Nanobody variants against a Fis family transcriptional regulator

The target is a Fis family transcriptional regulator from Alteromonadales.

Target sequence: MRKSDKKLDKQLRLRLTDICETALKSIVGFQWLTHTVNYANFPNSLKVICVFDNNDNLANYINSSNSMDLRLLIKATCQEMNIHLNNVSAQIIFDSEENCAQQHQGNWARRLN

Starting nanobody, numbered sequentially rather than by an antibody scheme: QVQLVESGGGLVQAGGSLRLSCAASGFTSSNAIMAWFRRAPGKEREFVAAINLRGGSTYYTDSVKGRFTISRDHAKNTVSLQMNSLRPEDTAVYYCARRDLPAFPVYLEDEDYWGQGTRVTVSA

Every structure and change in binding described here is a computed prediction, not a measurement.

Q: With the starting nanobody as the template, is there any binding benefit from R99P+L108V?

A: None. The pair is a large predicted liability, so the template stays. Both positions lie in the binder's CDR3 loop, where R99 forms a salt bridge with target E97 and a hydrogen bond to the backbone of target G106, while L108 rests against target A109. Proline can make neither of arginine's bonds, which may be why the variant has no reliable placement, though L108V could contribute.

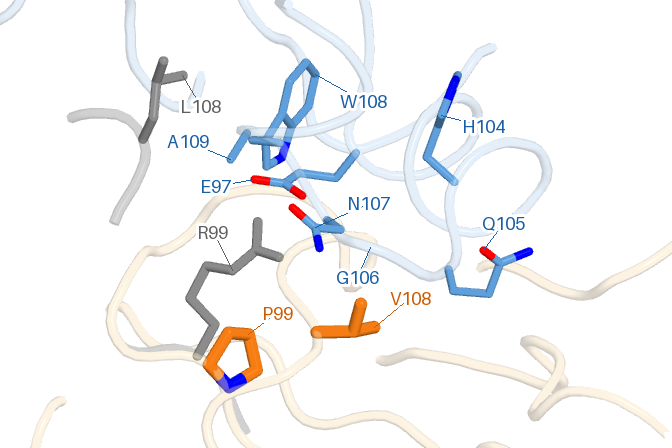
R99P+L108V on the template's pose near target E97, G106 and A109, with old side chains gray, new ones orange and target residues blue. In every panel, a dashed line is a polar contact in that particular model; the description keeps to bonds found in a majority of the models.

Q: How does A103I+F104N fare against the target compared with the template?

A: It fares better in the prediction and becomes the template. In CDR3, A103 grazes target C20 and L24, whereas I103 has no lasting contact. F104 lies against target R13, L16 and T17, and N104 keeps only T17. Elsewhere, binder R54 gains a hydrogen bond to the backbone of target Q31, and binder P102 meets target W32. Those gains may matter, since the local contacts don't explain the improvement.

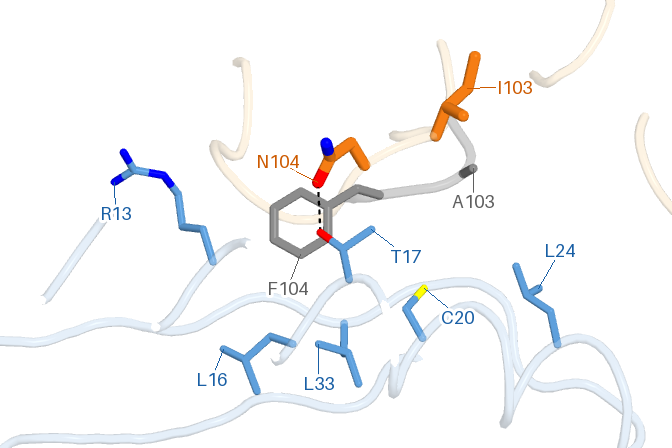
A103I+F104N beside target R13, L16, T17, C20 and L24.

Q: Claim: the R99W variant is a better binder than the template. Agree or disagree?

A: Disagree; it is predicted to bind far worse. Tryptophan replaces the arginine that bonds to target E97 and G106, and no dependable complex emerges. This substitution stands alone, so it suggests that position 99 needs arginine's charge and reach, which a bulky neutral ring cannot supply.

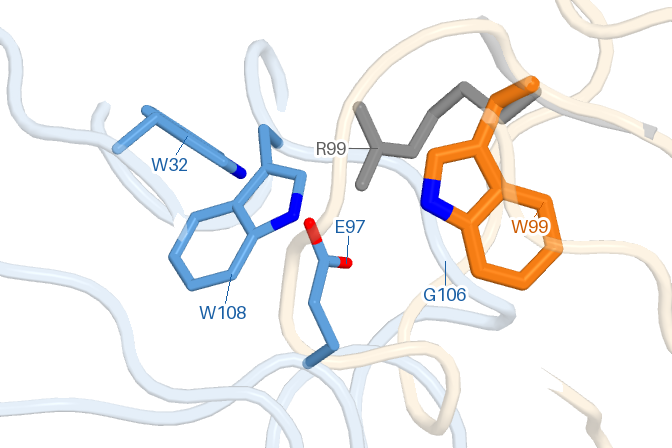
R99W on the template's pose, with target W32, E97, G106 and W108.

Q: Will Y59R+L108H let the binder engage the target more strongly?

A: No, the prediction is for much weaker engagement. In the template, Y59 of CDR2 lies across target N54, E97 and E98, and binder L108 now sits against target W32 and W108. The variant's position is too uncertain to assign contacts. Arginine might seem a natural partner for the glutamates, but losing tyrosine's flat ring, leucine's hydrophobic surface or both may cost more.

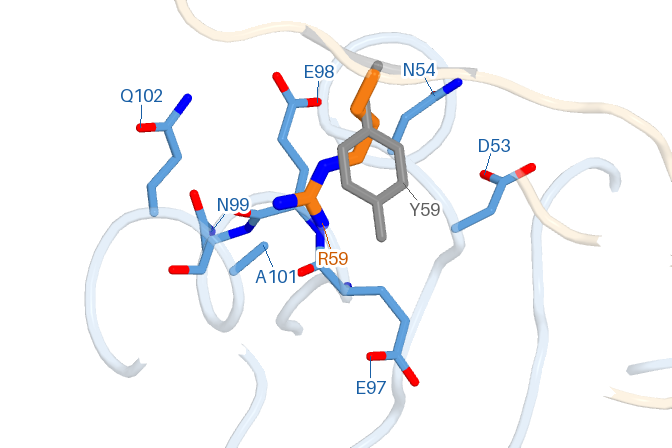
Y59R on the template's pose, near target N54, E97 and E98.

Q: Does L101M bring any binding benefit?

A: None. It's a predicted liability. L101 in CDR3 only brushes target Q31, W32 and E97, while methionine settles against W32. Binder P105 also gains contact with that tryptophan but leaves target T17 and L33, and binder P102 loses its hold on it. Despite some other new contacts, the rearranged loop appears to fit less well.

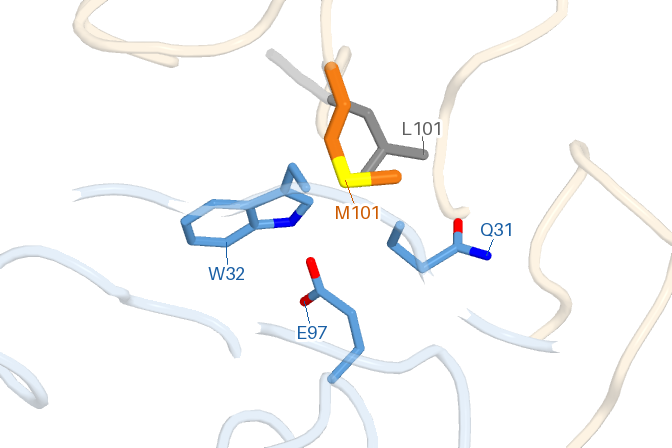
L101M with target Q31, W32 and E97.

Q: How does R54Y+D110E compare with the template?

A: It is predicted to fare worse. R54 in CDR2 hydrogen-bonds to the backbone of target Q31, and D110 in CDR3 skims target N107 and A109. The variant cannot be placed with confidence. Tyrosine may fail to reproduce arginine's bond, or the longer glutamate may fit poorly.

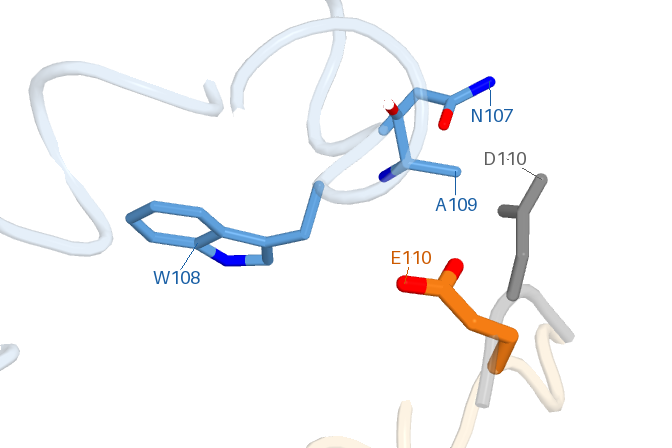
D110E beside target N107, W108 and A109.

Q: Claim: N104F+D112F makes a better binder than the template. Agree or disagree?

A: Agree, it binds better in the model, and both CDR3 substitutions carry forward. N104 contacts only target T17, whereas the restored phenylalanine covers target R13, L16, T17 and L33. D112 has no consistent partner, but F112 lies against target G106, where the lack of a side chain leaves backbone accessible to a ring. Both rings plausibly bury more surface, though their contributions can't be separated.

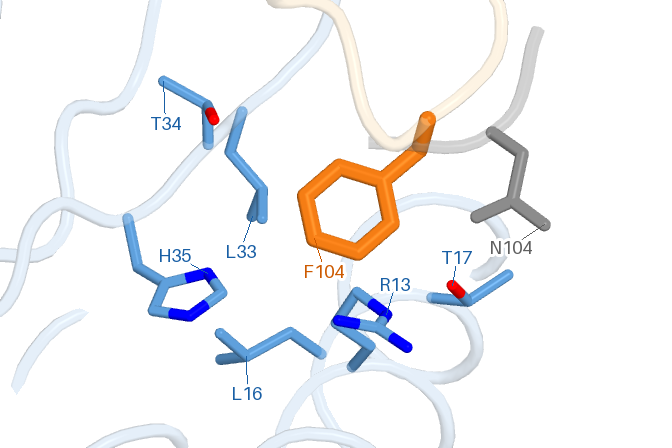
N104F among target R13, L16, T17 and L33.

Q: Will R54V+R99E give the binder a stronger hold on the target?

A: No, a far weaker hold is predicted, with no trustworthy pose. In the template, R54 touches target L24 and bonds to the backbone of target Q31, which valine's side chain cannot do. R99E puts a negative charge where the salt bridge to target E97 sits, so repulsion is a likely part of the loss.

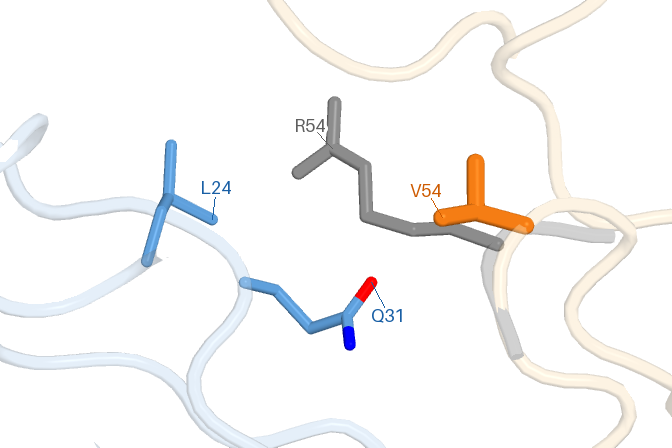
R54V on the template's pose, with target L24 and Q31.

Q: Any binding benefit from R99N+D110F?

A: None. The model finds a large liability and no convincing complex. Asparagine is neutral and probably too short to stand in for R99 opposite target E97. Phenylalanine also adds bulk where D110 lightly touches target N107 and A109, so either change could contribute.

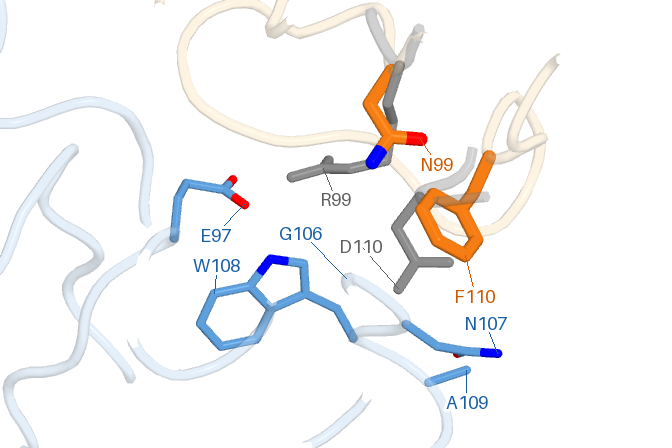
R99N+D110F on the template's pose, near target E97, N107 and A109.

Q: How does the N52R variant fare relative to the template?

A: It fares far worse in the prediction. N52 in CDR2 makes only glancing contact with target Q31 and D53, yet arginine here leaves the binder without a reliable placement. The nearby aspartate could favor a positive charge, but the site may lack room for so long a side chain.

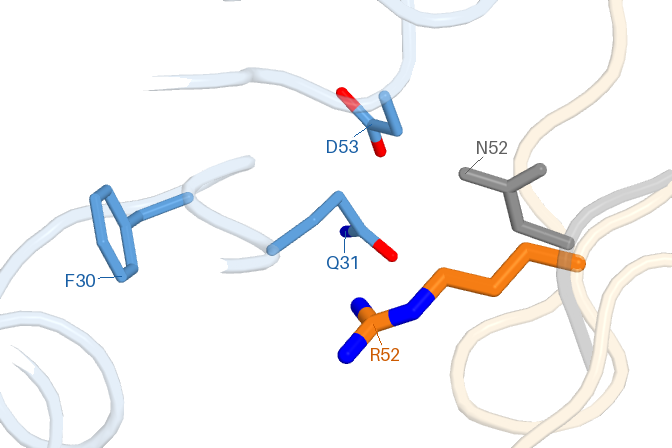
N52R beside target F30, Q31 and D53.

Q: Claim: the D110E+E111M variant outperforms the template. Agree or disagree?

A: Disagree; its computed binding is far worse, and its pose is uncertain. In CDR3, D110 just reaches target N107 and A109, and E111 has no regular contact. Such sparse contacts don't explain the loss, although these acidic residues might help shape the loop.

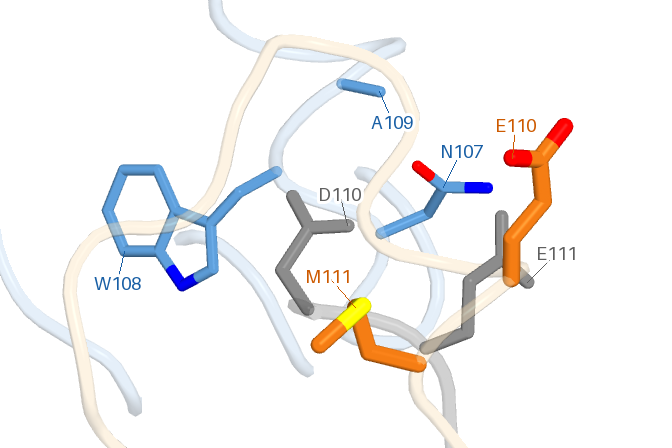
D110E+E111M on the template's pose, with target N107, W108 and A109.

Q: Will P102Y let the binder engage more strongly?

A: No, less strongly, according to the model. P102 in CDR3 rests on target W32, while tyrosine finds no stable partner, and binder V106 loses contact with target T34. Proline both stacks well on aromatic rings and stiffens a loop, and either property could matter here.

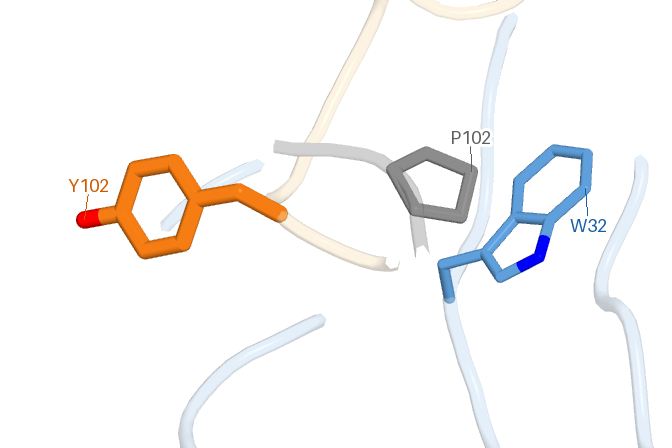
P102Y next to target W32.

Q: Is there a binding benefit from L101Q+F104W?

A: None. It's a large predicted liability, with no well-defined pose. L101 sits loosely by target Q31, W32 and E97, while F104 fits against target R13, L16, T17 and L33. Tryptophan may be too large for that patch, and polar glutamine may unsettle the loop.

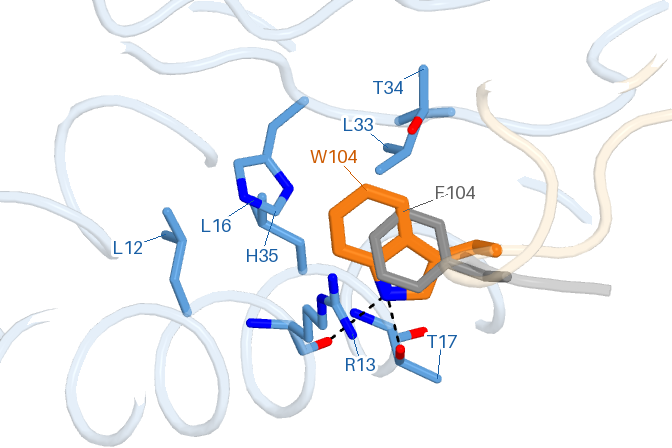
F104W among target R13, L16, T17 and L33.

Q: Briefly, how does N52H fare compared with the template?

A: It is predicted to fare better, and H52 joins the template. Where asparagine only brushes target Q31 and D53, histidine hydrogen-bonds to Q31 and presses against Q31, D53 and E97. Binder S57 also gains packing with target D53, and the backbone of binder Y60 bonds to target Q102. A compact polar ring seems to fill a space that asparagine underfills and arginine overruns.

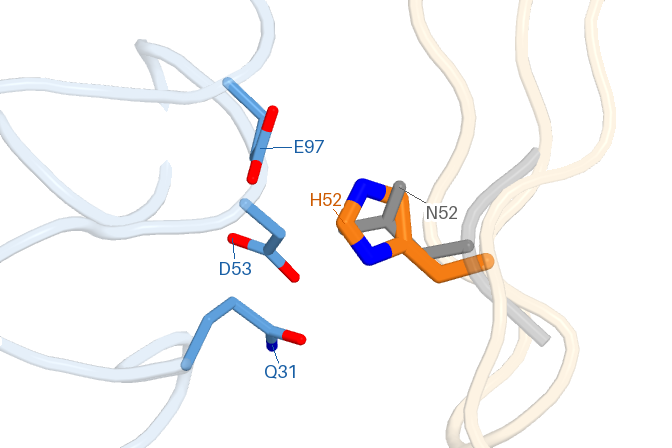
N52H with target Q31, D53 and E97.

Q: Claim: Y59R+L101H improves on the template. Agree or disagree?

A: Disagree; modelled binding is far worse, and the binder docks differently. Y59 covers target D53, N54, E97 and E98, but R59 merely grazes target N107. Position 101 leaves the neighborhood of target W32, with histidine meeting target R13, L16, L33 and T34 and hydrogen-bonding to H35. These contacts belong to another arrangement and apparently don't repay the loss of the original one.

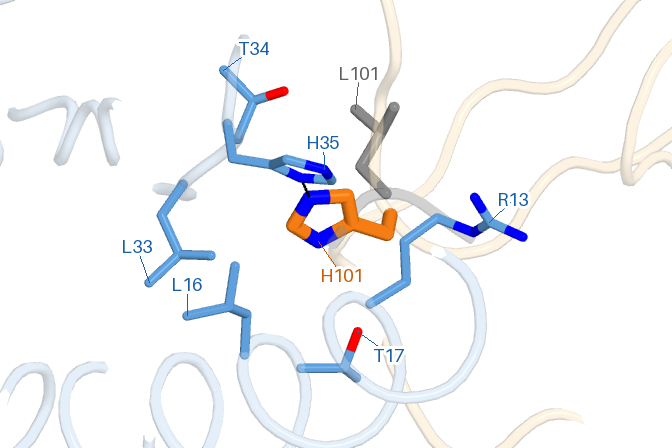
L101H, with the template laid onto the variant's pose, near target R13, L16, L33, T34 and H35.

Q: Will Y59T+L101D strengthen the binder's grip?

A: No, the expected grip is far weaker, and the binder has no clear placement. Threonine offers much less surface than Y59 spreads over target D53, N54, E97 and E98. Aspartate at 101 would also bring a negative charge near target E97. Either could account for the result.

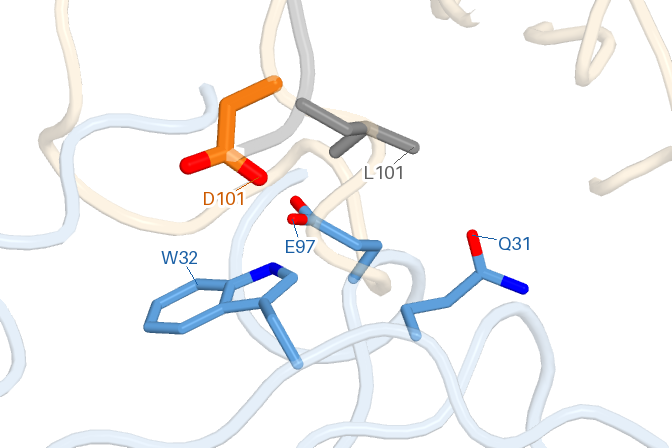
L101D on the template's pose, with target Q31, W32 and E97.

Q: Does R99V+P105Y offer any binding benefit?

A: None. It's a large computed liability that yields no credible pose. Valine cannot keep the salt bridge to target E97, in line with the other replacements of R99. P105 in CDR3 nestles against target L16, T17 and L33, where tyrosine may crowd the surface or alter the loop's turn.

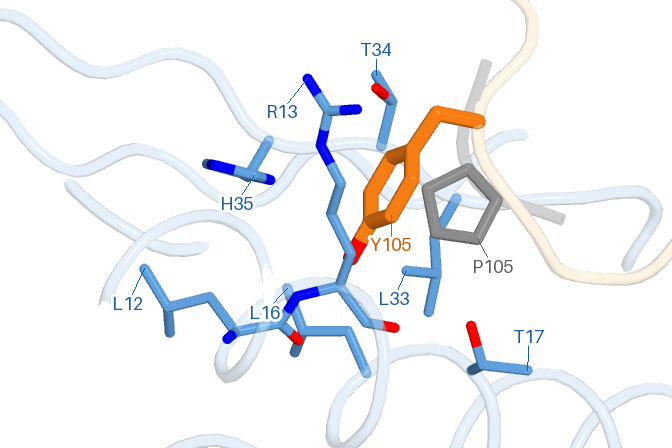
P105Y near target L16, T17 and L33.

Q: How does I33A+F104I fare next to the template?

A: It fares far worse in the model. I33 in CDR1 leans on target E97 and F104 now leans on target T17, but neither smaller replacement maintains a contact. The binder shifts, losing its S57 packing with target D53 and its Y60 bond to target Q102. One or both larger side chains probably help seat it.

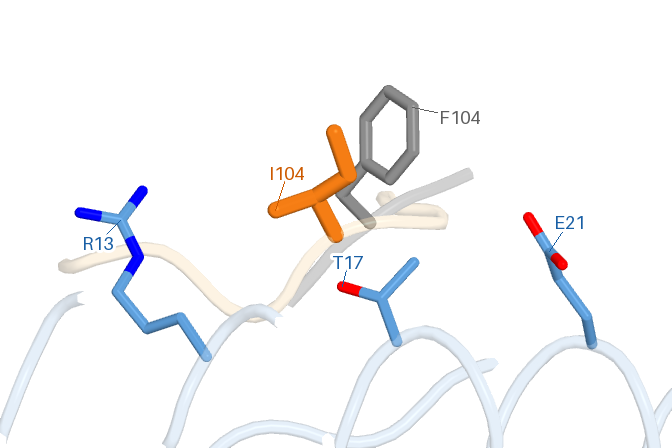
F104I with target R13, T17 and E21.

Q: Claim: the H52F+F112D variant binds better than the template. Agree or disagree?

A: Disagree; it is predicted to bind worse. F52 keeps histidine's packing against target Q31, D53 and E97 but lacks its hydrogen bond to Q31. D112 gives up the contact with target G106. Binder Y60 also loses its bond to target Q102, though binder S57 gains one to target N54. The loss could stem from either substitution.

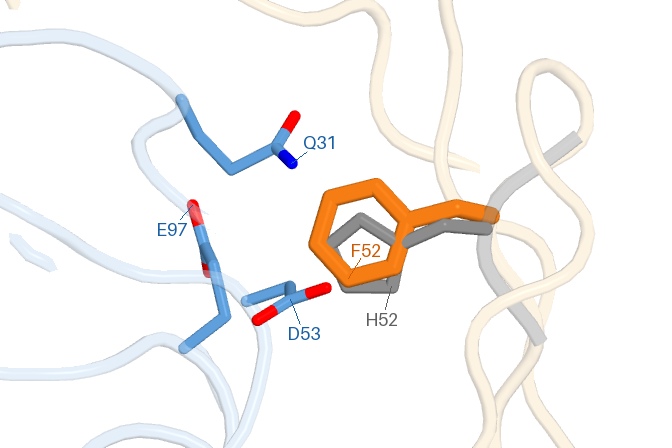
H52F beside target Q31, D53 and E97.

The best design overall carries N52H+A103I+D112F relative to the starting nanobody, with F104 restored. It is predicted to bind far better than the start, and its interface is modelled with confidence.

Final sequence: QVQLVESGGGLVQAGGSLRLSCAASGFTSSNAIMAWFRRAPGKEREFVAAIHLRGGSTYYTDSVKGRFTISRDHAKNTVSLQMNSLRPEDTAVYYCARRDLPIFPVYLEDEFYWGQGTRVTVSA

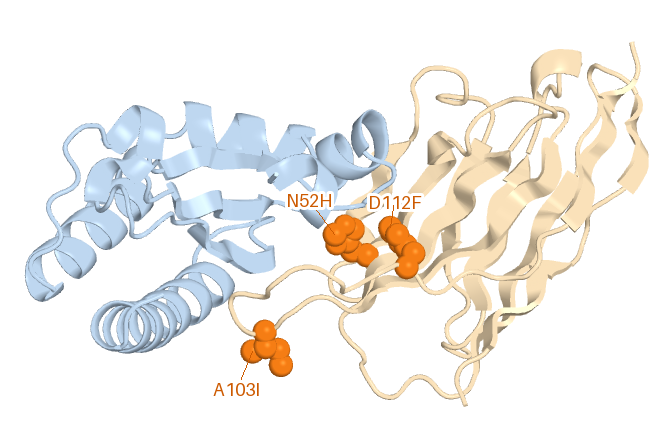
The whole final complex, with the target pale blue, the binder pale orange and the side chains that differ from the start as orange spheres.

The predictions favor a binder organized around target E97. Binder R99 supplies the salt bridge, while I33, H52 and Y59 pack around the same glutamate. Position 52 does best with a compact ring that can hydrogen-bond to target Q31, and N52H is the only gain traced to a single substitution. Tyrosine at 59 and isoleucine at 33 look worth keeping, although each is replaced only alongside another change.

In CDR3, the predictions favor phenylalanine at 104 and proline at 105 against the target patch of L16, T17 and L33, proline at 102, and probably a ring at 112 over target G106. I103 is retained without a clear role. Binder S57 and T58 add hydrogen bonds to target D53 and N54. The framework takes part too, with aromatic F37 and F47 against target Q105, A101 and Q102, and binder Y60 and T61 bonding to that last glutamine.

The predictions disfavor every tested replacement of binder R99, arginine at 52, methionine at 101 and tyrosine at 102. Paired substitutions also argue for caution in changing binder R54, L108 or D110, or in adding bulk at 104 or 105. A nearby acidic target residue is not reason enough to add arginine, and a light contact does not mean a position is free to change.